# Changing a minibinder against an HxlR family regulator

The surface covered by the binder was mostly helical, with a leucine-rich hydrophobic middle and polar, charged edges. It belonged to a DNA-binding HxlR family transcriptional regulator from Nonomuraea, which the 64-residue minibinder met with two helices.

Target sequence: MLVELGNGPRRFTQLERAIAGISRRMLTVSLRDLERNGLITRTVYPDSPPRVEYATTPLIEDIREPLEALTEWARLAAPAITAARRAYDGSADSHP

Starting binder: SREVRLKAFISALRMEIMKNDAAKKRAQKSGDKERAENLQTEIDVHGSALRSTQAELARVIANQ

Predicted starting complex, target first:
């Protein structure tokens, strides 16, 4: 979502199409939360019908690096963590 | 402010969790159990960061 918005202002349907598998409900909840916390702005232009666009704010730069680092680490580490969990769970008769 | 940045990070973590949950459900429907399990692991990692960030926000608010 933030990557798509980083390419410029987007309408709701453009975001829905760009993010595979996101439901309208999930997107609505996410956009409201991001707007409430200052990561995006919602702008209504006086078109016919009115045009609504979402755009990132500068606050994204404060959180982009730590978020990307965590996400990348989680993706890379997930198979090793999953394997460790399987090993732990597979020895369930030895757990306290 | 620190409060503003912590709230923003919480929002971003929630969004990553929702995105990974949607991907996990797709993997389950396609029978890709290994991918679904790895996505759940990613969800749990972001969840730990979320809980830590929420705790820090609570400390910041309490000190105001």
């Amino acid at each position: 979502m933030l990557v798509e918005l980083g390419n410029g202002p987007r309408r709701f349907t453009q975001l829905e199409r760009a993010i595979a598998g996101i439901s309208r409900r999930m997107l609505t909840v996410s956009l409201r939360d991001l707007e409430r916390n200052g990561l995006i702005t919602r702008t209504v232009y006086p078109d016919s019908p009115p045009r609504v666009e979402y755009a990132t704010t500068p606050l994204i730069e404060d959180i982009r690096e730590p978020l990307e680092a965590l996400t990348e680490w989680a993706r890379l580490a997930a198979p090793a963590i999953t394997a460790a969990r399987r090993a732990y769970d597979g020895s369930a008769d030895s757990h306290p | 402010s620190r409060e503003v940045r912590l709230k923003a990070f919480i929002s971003a973590l929630r969004m990553e969790i929702m995105k990974n949950d949607a991907a996990k459900k797709r993997a389950q429907k396609s029978g890709d159990k290994e991918r679904a399990e790895n996505l759940q692991t990613e969800i749990d990692v972001h969840g730990s960061a979320l809980r830590s960030t929420q705790a820090e926000l609570a400390r910041v608010i309490a000190n105001q």

All structures and effects described here were predicted by a structural model and remain unverified by experiment. Each candidate was compared with the working design, the best so far, and its changes were dropped unless noted as kept.

## Candidate 1: H46L/S52A

On the binder's second helix, His46 touched target Leu70 and hydrogen-bonded to Thr71, while binder Ser52 had no lasting contact. Predicted affinity was lower. Leucine added target Ala74 but lost the hydrogen bond, a plausible cost.

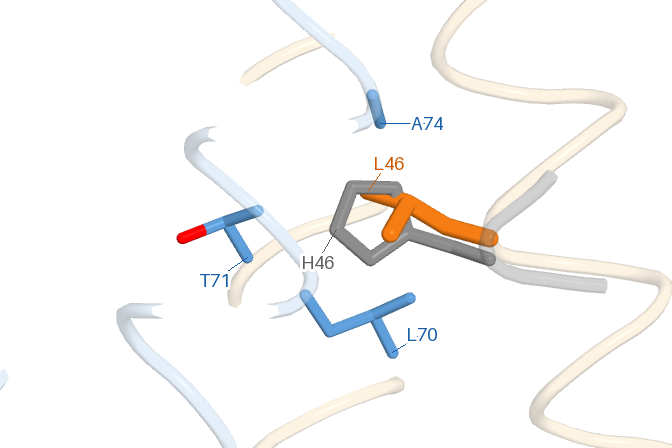
H46L beside target Leu70, Thr71 and Ala74, with the old side chain gray, the new one orange and target residues blue. Only one of the repeated predictions is pictured each time, with dashes for its possible hydrogen bonds; the text counts only contacts that most of the models share.

## Candidate 2: S11T/R14N

On the binder's first helix, Ser11 hydrogen-bonded to target Asp33 and Asn37, and binder Arg14 formed a salt bridge with that aspartate. The calculation strongly disfavored the pair. Threonine kept the bond to Asn37, but asparagine found no steady partner. Abandoning Asp33 probably hurt.

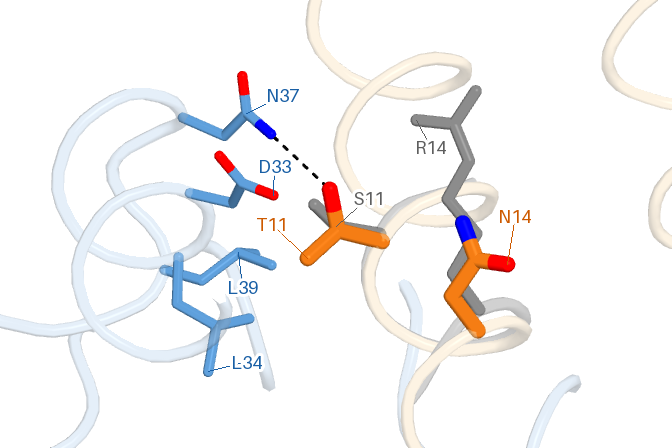
S11T/R14N near target Asp33, Leu34, Asn37 and Leu39.

## Candidate 3: M18L/N38V

Binder Met18 lay against target Met26 and Val29; binder Asn38 touched target Ala78 and Pro79 and hydrogen-bonded to Thr82. Predicted affinity was much lower. Leucine no longer reached Val29, and valine's side chain could not hydrogen-bond. Either loss may have mattered.

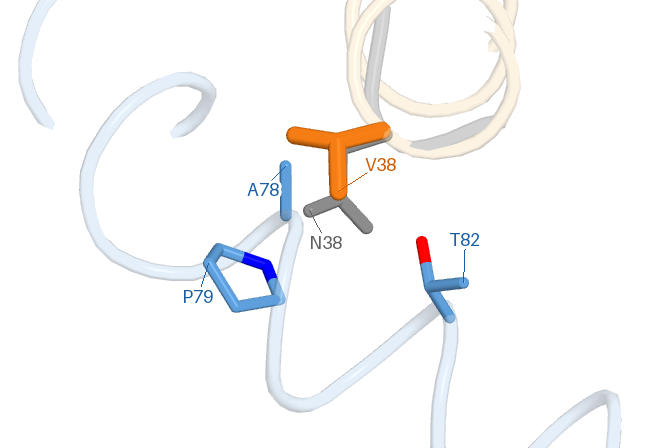
N38V beside target Ala78, Pro79 and Thr82.

## Candidate 4: T41Y/E42W

Binder Thr41 touched target Ala78 and Ile81 and hydrogen-bonded to Thr82 and Arg85; binder Glu42 rested on target Ala74 and Arg75. The changes were expected to reduce affinity sharply. The binder could not be placed reliably, perhaps because the large rings did not fit between closely packed helices.

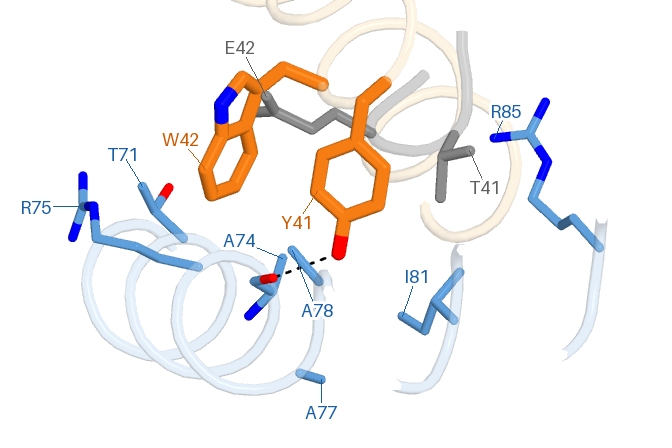
T41Y/E42W with target Ala74, Arg75, Ala78, Ile81 and Arg85.

## Candidate 5: R5F/H46F

Binder Arg5 leaned on target Asp62, and binder His46 on target Leu70 and Thr71. The calculation disfavored this candidate. Binder Phe5 added target Ile63 and Pro66, while binder Phe9 lost Ile63, suggesting competition for space. As with leucine, position 46 gave up its hydrogen bond.

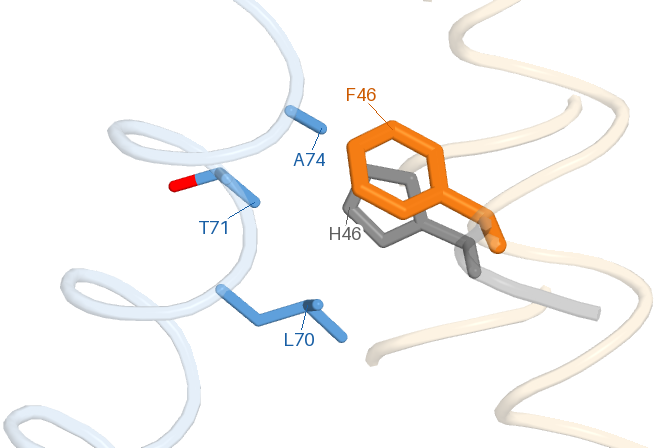
H46F beside target Leu70, Thr71 and Ala74.

## Candidate 6: L13F/H46R

Binder Leu13 only grazed target Leu67 and Leu70, while binder His46 met target Leu70 and Thr71. Predicted affinity was far lower. Phenylalanine packed against both leucines; arginine kept the Thr71 hydrogen bond but left Leu70. Binder Arg5 and Ala8 also lost contacts, so the first helix may have shifted.

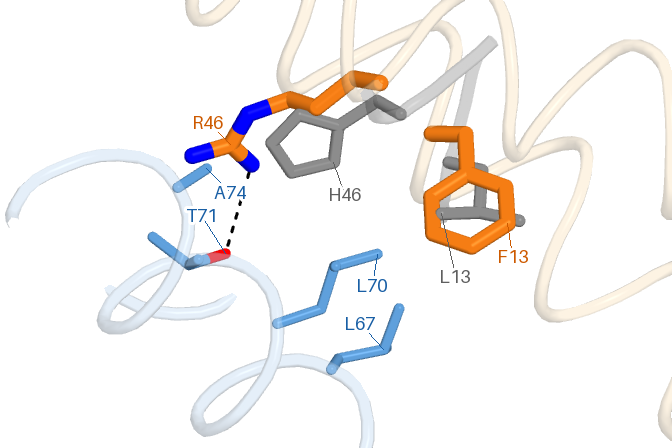
L13F/H46R near target Leu67, Leu70 and Thr71.

## Candidate 7: K7H/F9I

Binder Lys7 brushed target Asn37, whereas binder Phe9 covered target Ile63, Pro66 and Leu67. This pair was strongly disfavored by the calculation. No dependable arrangement of the complex emerged. Removing the ring from that hydrophobic patch seemed the likelier cause, though neither change was tried alone.

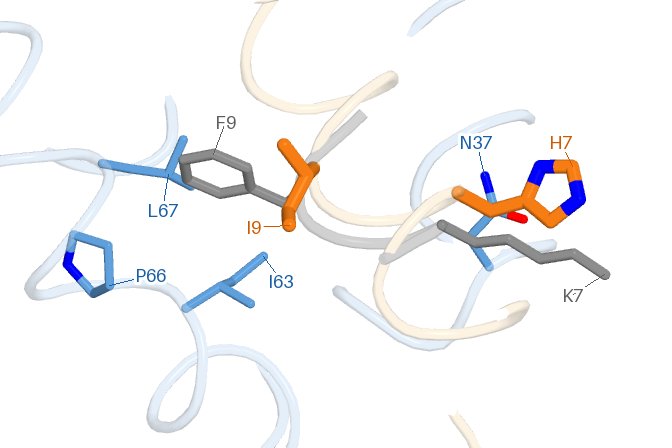
K7H/F9I with target Asn37, Ile63, Pro66 and Leu67.

## Candidate 8: L13Y/E37A

Binder Leu13 skimmed target Leu67 and Leu70; binder Glu37 touched target Thr82 and formed a salt bridge with Arg86. Predicted affinity was about the same, and the working design stood. Tyrosine settled on both leucines, but binder Phe9 lost Leu67. Binder Glu34 took over the salt bridge, so gains and losses may have balanced.

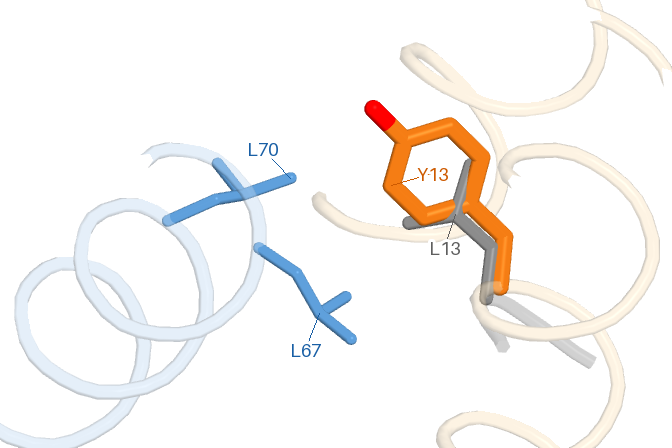
L13Y beside target Leu67 and Leu70.

## Candidate 9: S11T/A12G

Binder Ser11 hydrogen-bonded to target Asp33 and Asn37, and binder Ala12 sat on target Leu67. These changes were expected to reduce affinity. Threonine met target Leu34 but made neither bond, and glycine scarcely reached Leu67. Glycine's flexibility may also have destabilized the helix.

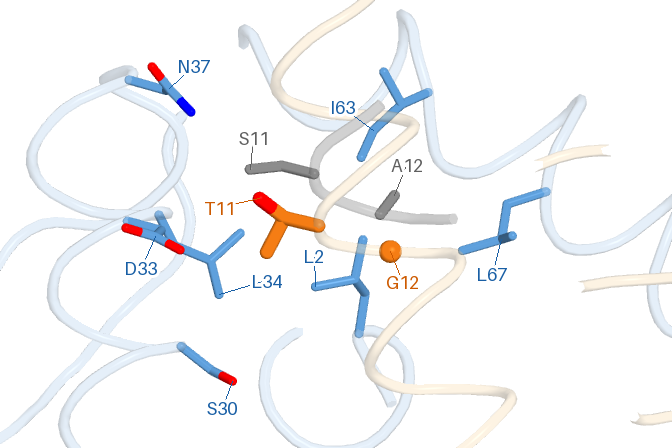
S11T/A12G near target Asp33, Leu34, Asn37 and Leu67.

## Candidate 10: E37D/V45I

Binder Glu37 contacted target Thr82 and Arg86, and binder Val45 lay against target Trp73 and Ala74. The calculation favored the pair, and both changes were kept. Aspartate retained the salt bridge to Arg86, now joined by binder Glu34. Isoleucine had valine's partners, perhaps filling the space better with its extra carbon.

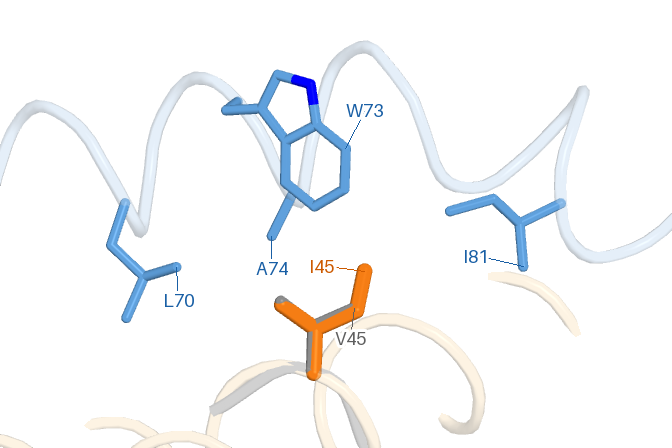
V45I among target Leu70, Trp73, Ala74 and Ile81.

## Candidate 11: M15F/E16L

In the new working design, Met15 touched target Met1, and binder Glu16 lightly brushed target Leu67 and Thr71. Predicted affinity was higher, so both changes were carried forward. Phenylalanine spanned target Met1, Ile19, Ser30 and Leu34, leucine rested on Leu67, and binder Lys19 gained a salt bridge with target Glu4. Fuller coverage of the hydrophobic middle probably helped.

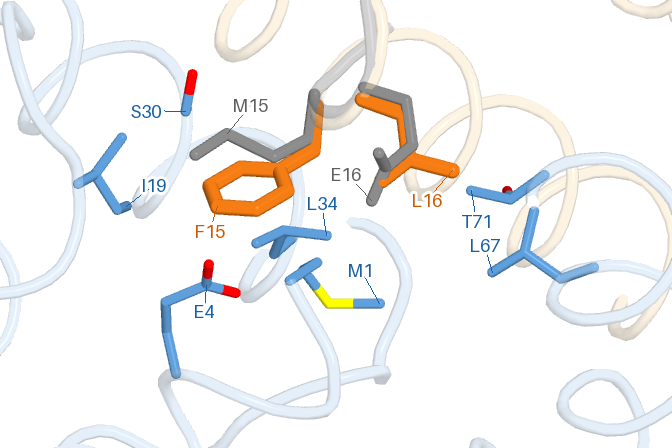
M15F/E16L with target Met1, Ile19, Ser30, Leu34 and Leu67.

## Candidate 12: A22L/T41L

Binder Ala22 touched Gly21 in a target loop; binder Thr41 met target Ala78 and Ile81 and hydrogen-bonded to Thr82. The calculation strongly disfavored the leucines. Binder Leu22 added target Ile22 and Met26, while binder Leu41 lost the hydrogen bond. Distant binder residues Val4, Arg5 and Ala8 lost contacts, suggesting that the added bulk tilted the binder.

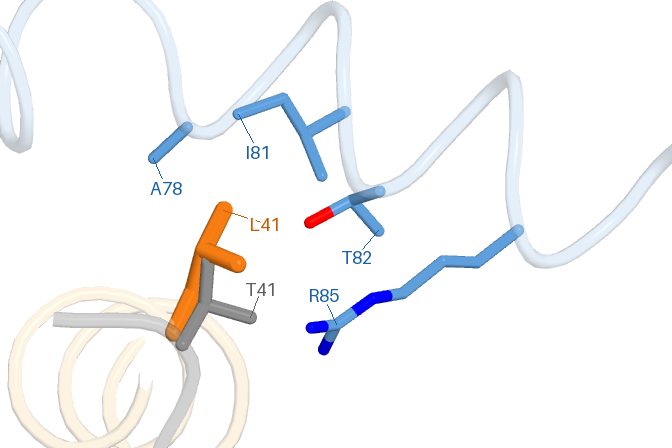
T41L beside target Ala78, Ile81, Thr82 and Arg85.

## Candidate 13: D37E/I45V

This candidate restored the original residues where binder Asp37 paired with target Arg86 and binder Ile45 touched target Trp73 and Ala74. Predicted affinity was much lower. Those partners remained, so local contacts did not explain the drop, although binder Arg5, Ala8 and Ser11 lost contacts farther away.

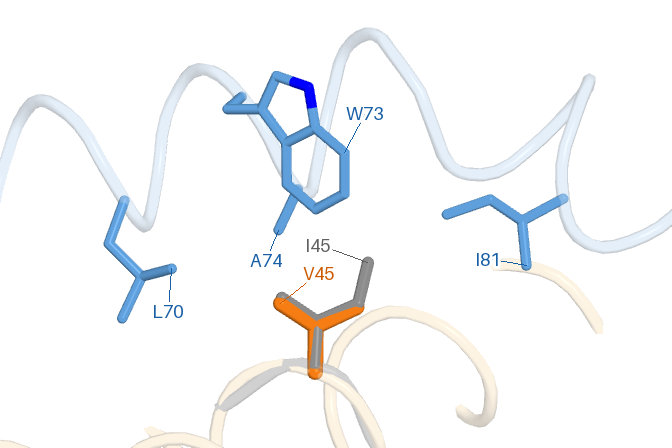
I45V among target Leu70, Trp73, Ala74 and Ile81.

## Candidate 14: A22V/T41V

Binder Ala22 still rested on target Gly21, and binder Thr41 on target Ala78 and Ile81, with a hydrogen bond to Thr82. The valines were expected to enhance affinity and were kept. Binder Val22 added target Ile22 and Met26; binder Val41 packed against target Ala78, Ile81, Thr82 and Arg85. Both leucine and valine sacrificed the hydrogen bond, so size and shape likely separated this candidate from the leucine pair.

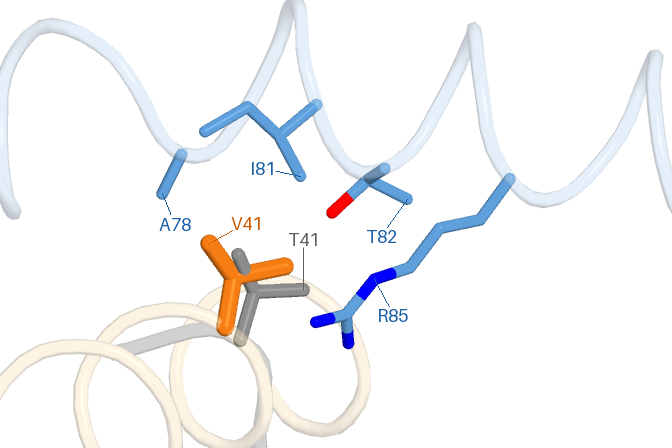
T41V beside target Ala78, Ile81, Thr82 and Arg85.

## Candidate 15: A12I/I45L

Binder Ala12 touched target Leu67, and binder Ile45 target Trp73 and Ala74. The calculation heavily disfavored these changes. Leucine kept the same partners. Binder Ile12 added target Leu39 and Ile63, but its neighbors Ala8 and Phe15 lost contacts, possibly through crowding.

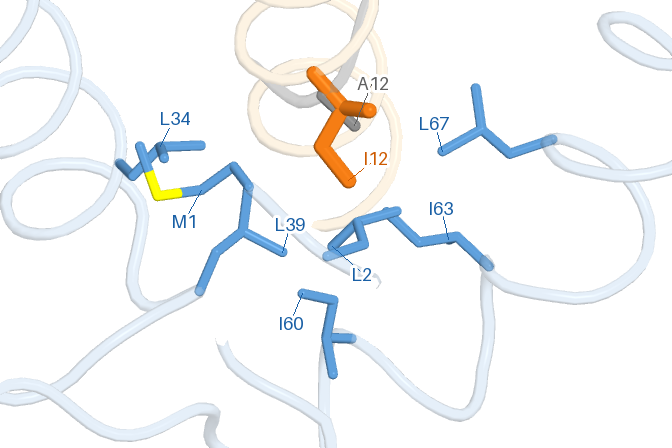
A12I among target Leu34, Leu39, Ile63 and Leu67.

## Candidate 16: S11Q/R26Q

Binder Ser11 hydrogen-bonded to target Asp33 and Asn37, while binder Arg26 lay on target Ala20. A large reduction in affinity was predicted. Binder Gln26 added target Gly21, but binder Gln11 made neither hydrogen bond, and its neighbor Arg14 lost the salt bridge to Asp33. Disruption of this polar cluster was the likely cost.

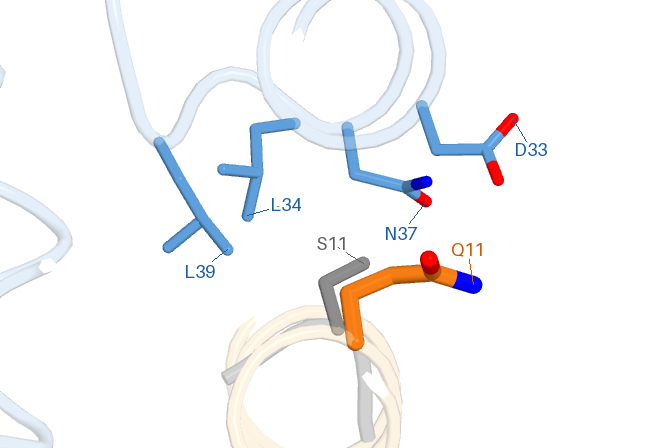
S11Q near target Asp33, Leu34, Asn37 and Leu39.

## The resulting design: M15F/E16L/A22V/E37D/T41V/V45I

Candidate 14 was the best overall, with predicted affinity far higher than the starting binder's.

Final sequence: SREVRLKAFISALRFLIMKNDVAKKRAQKSGDKERADNLQVEIDIHGSALRSTQAELARVIANQ

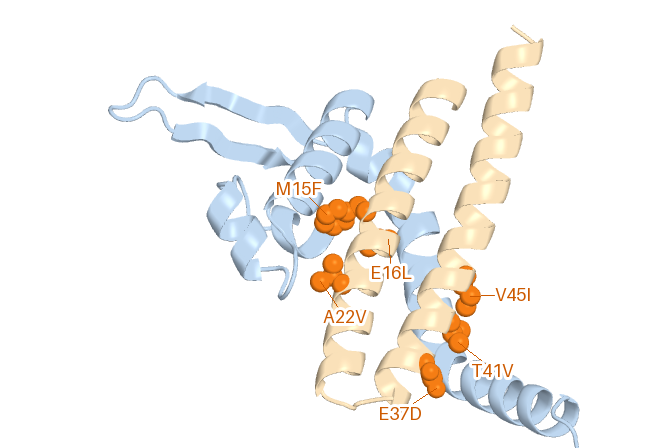
The whole final complex, with the target pale blue, the binder pale orange and side chains that differ from the start as orange spheres.

## What this target wants from a binder

The predictions favored hydrophobic cover from the binder's first helix: Phe9 over target Ile63, Pro66 and Leu67, with binder Phe15 and Leu16 alongside. They also favored compact, beta-branched side chains at binder positions 22 and 41 (valine) and 45 (isoleucine).

At the polar sites, favored designs kept binder Ser11 and Arg14 on target Asp33, binder Asn38 on target Thr82, binder His46 on target Thr71, and an acidic side chain near target Arg86.

Because changes came in pairs, each position's share remained uncertain. With that caution, the predictions argued against replacing binder Ser11 or His46, removing the ring at 9, moving from alanine to glycine or isoleucine at 12, and putting bulky side chains at 22, 41 or 42.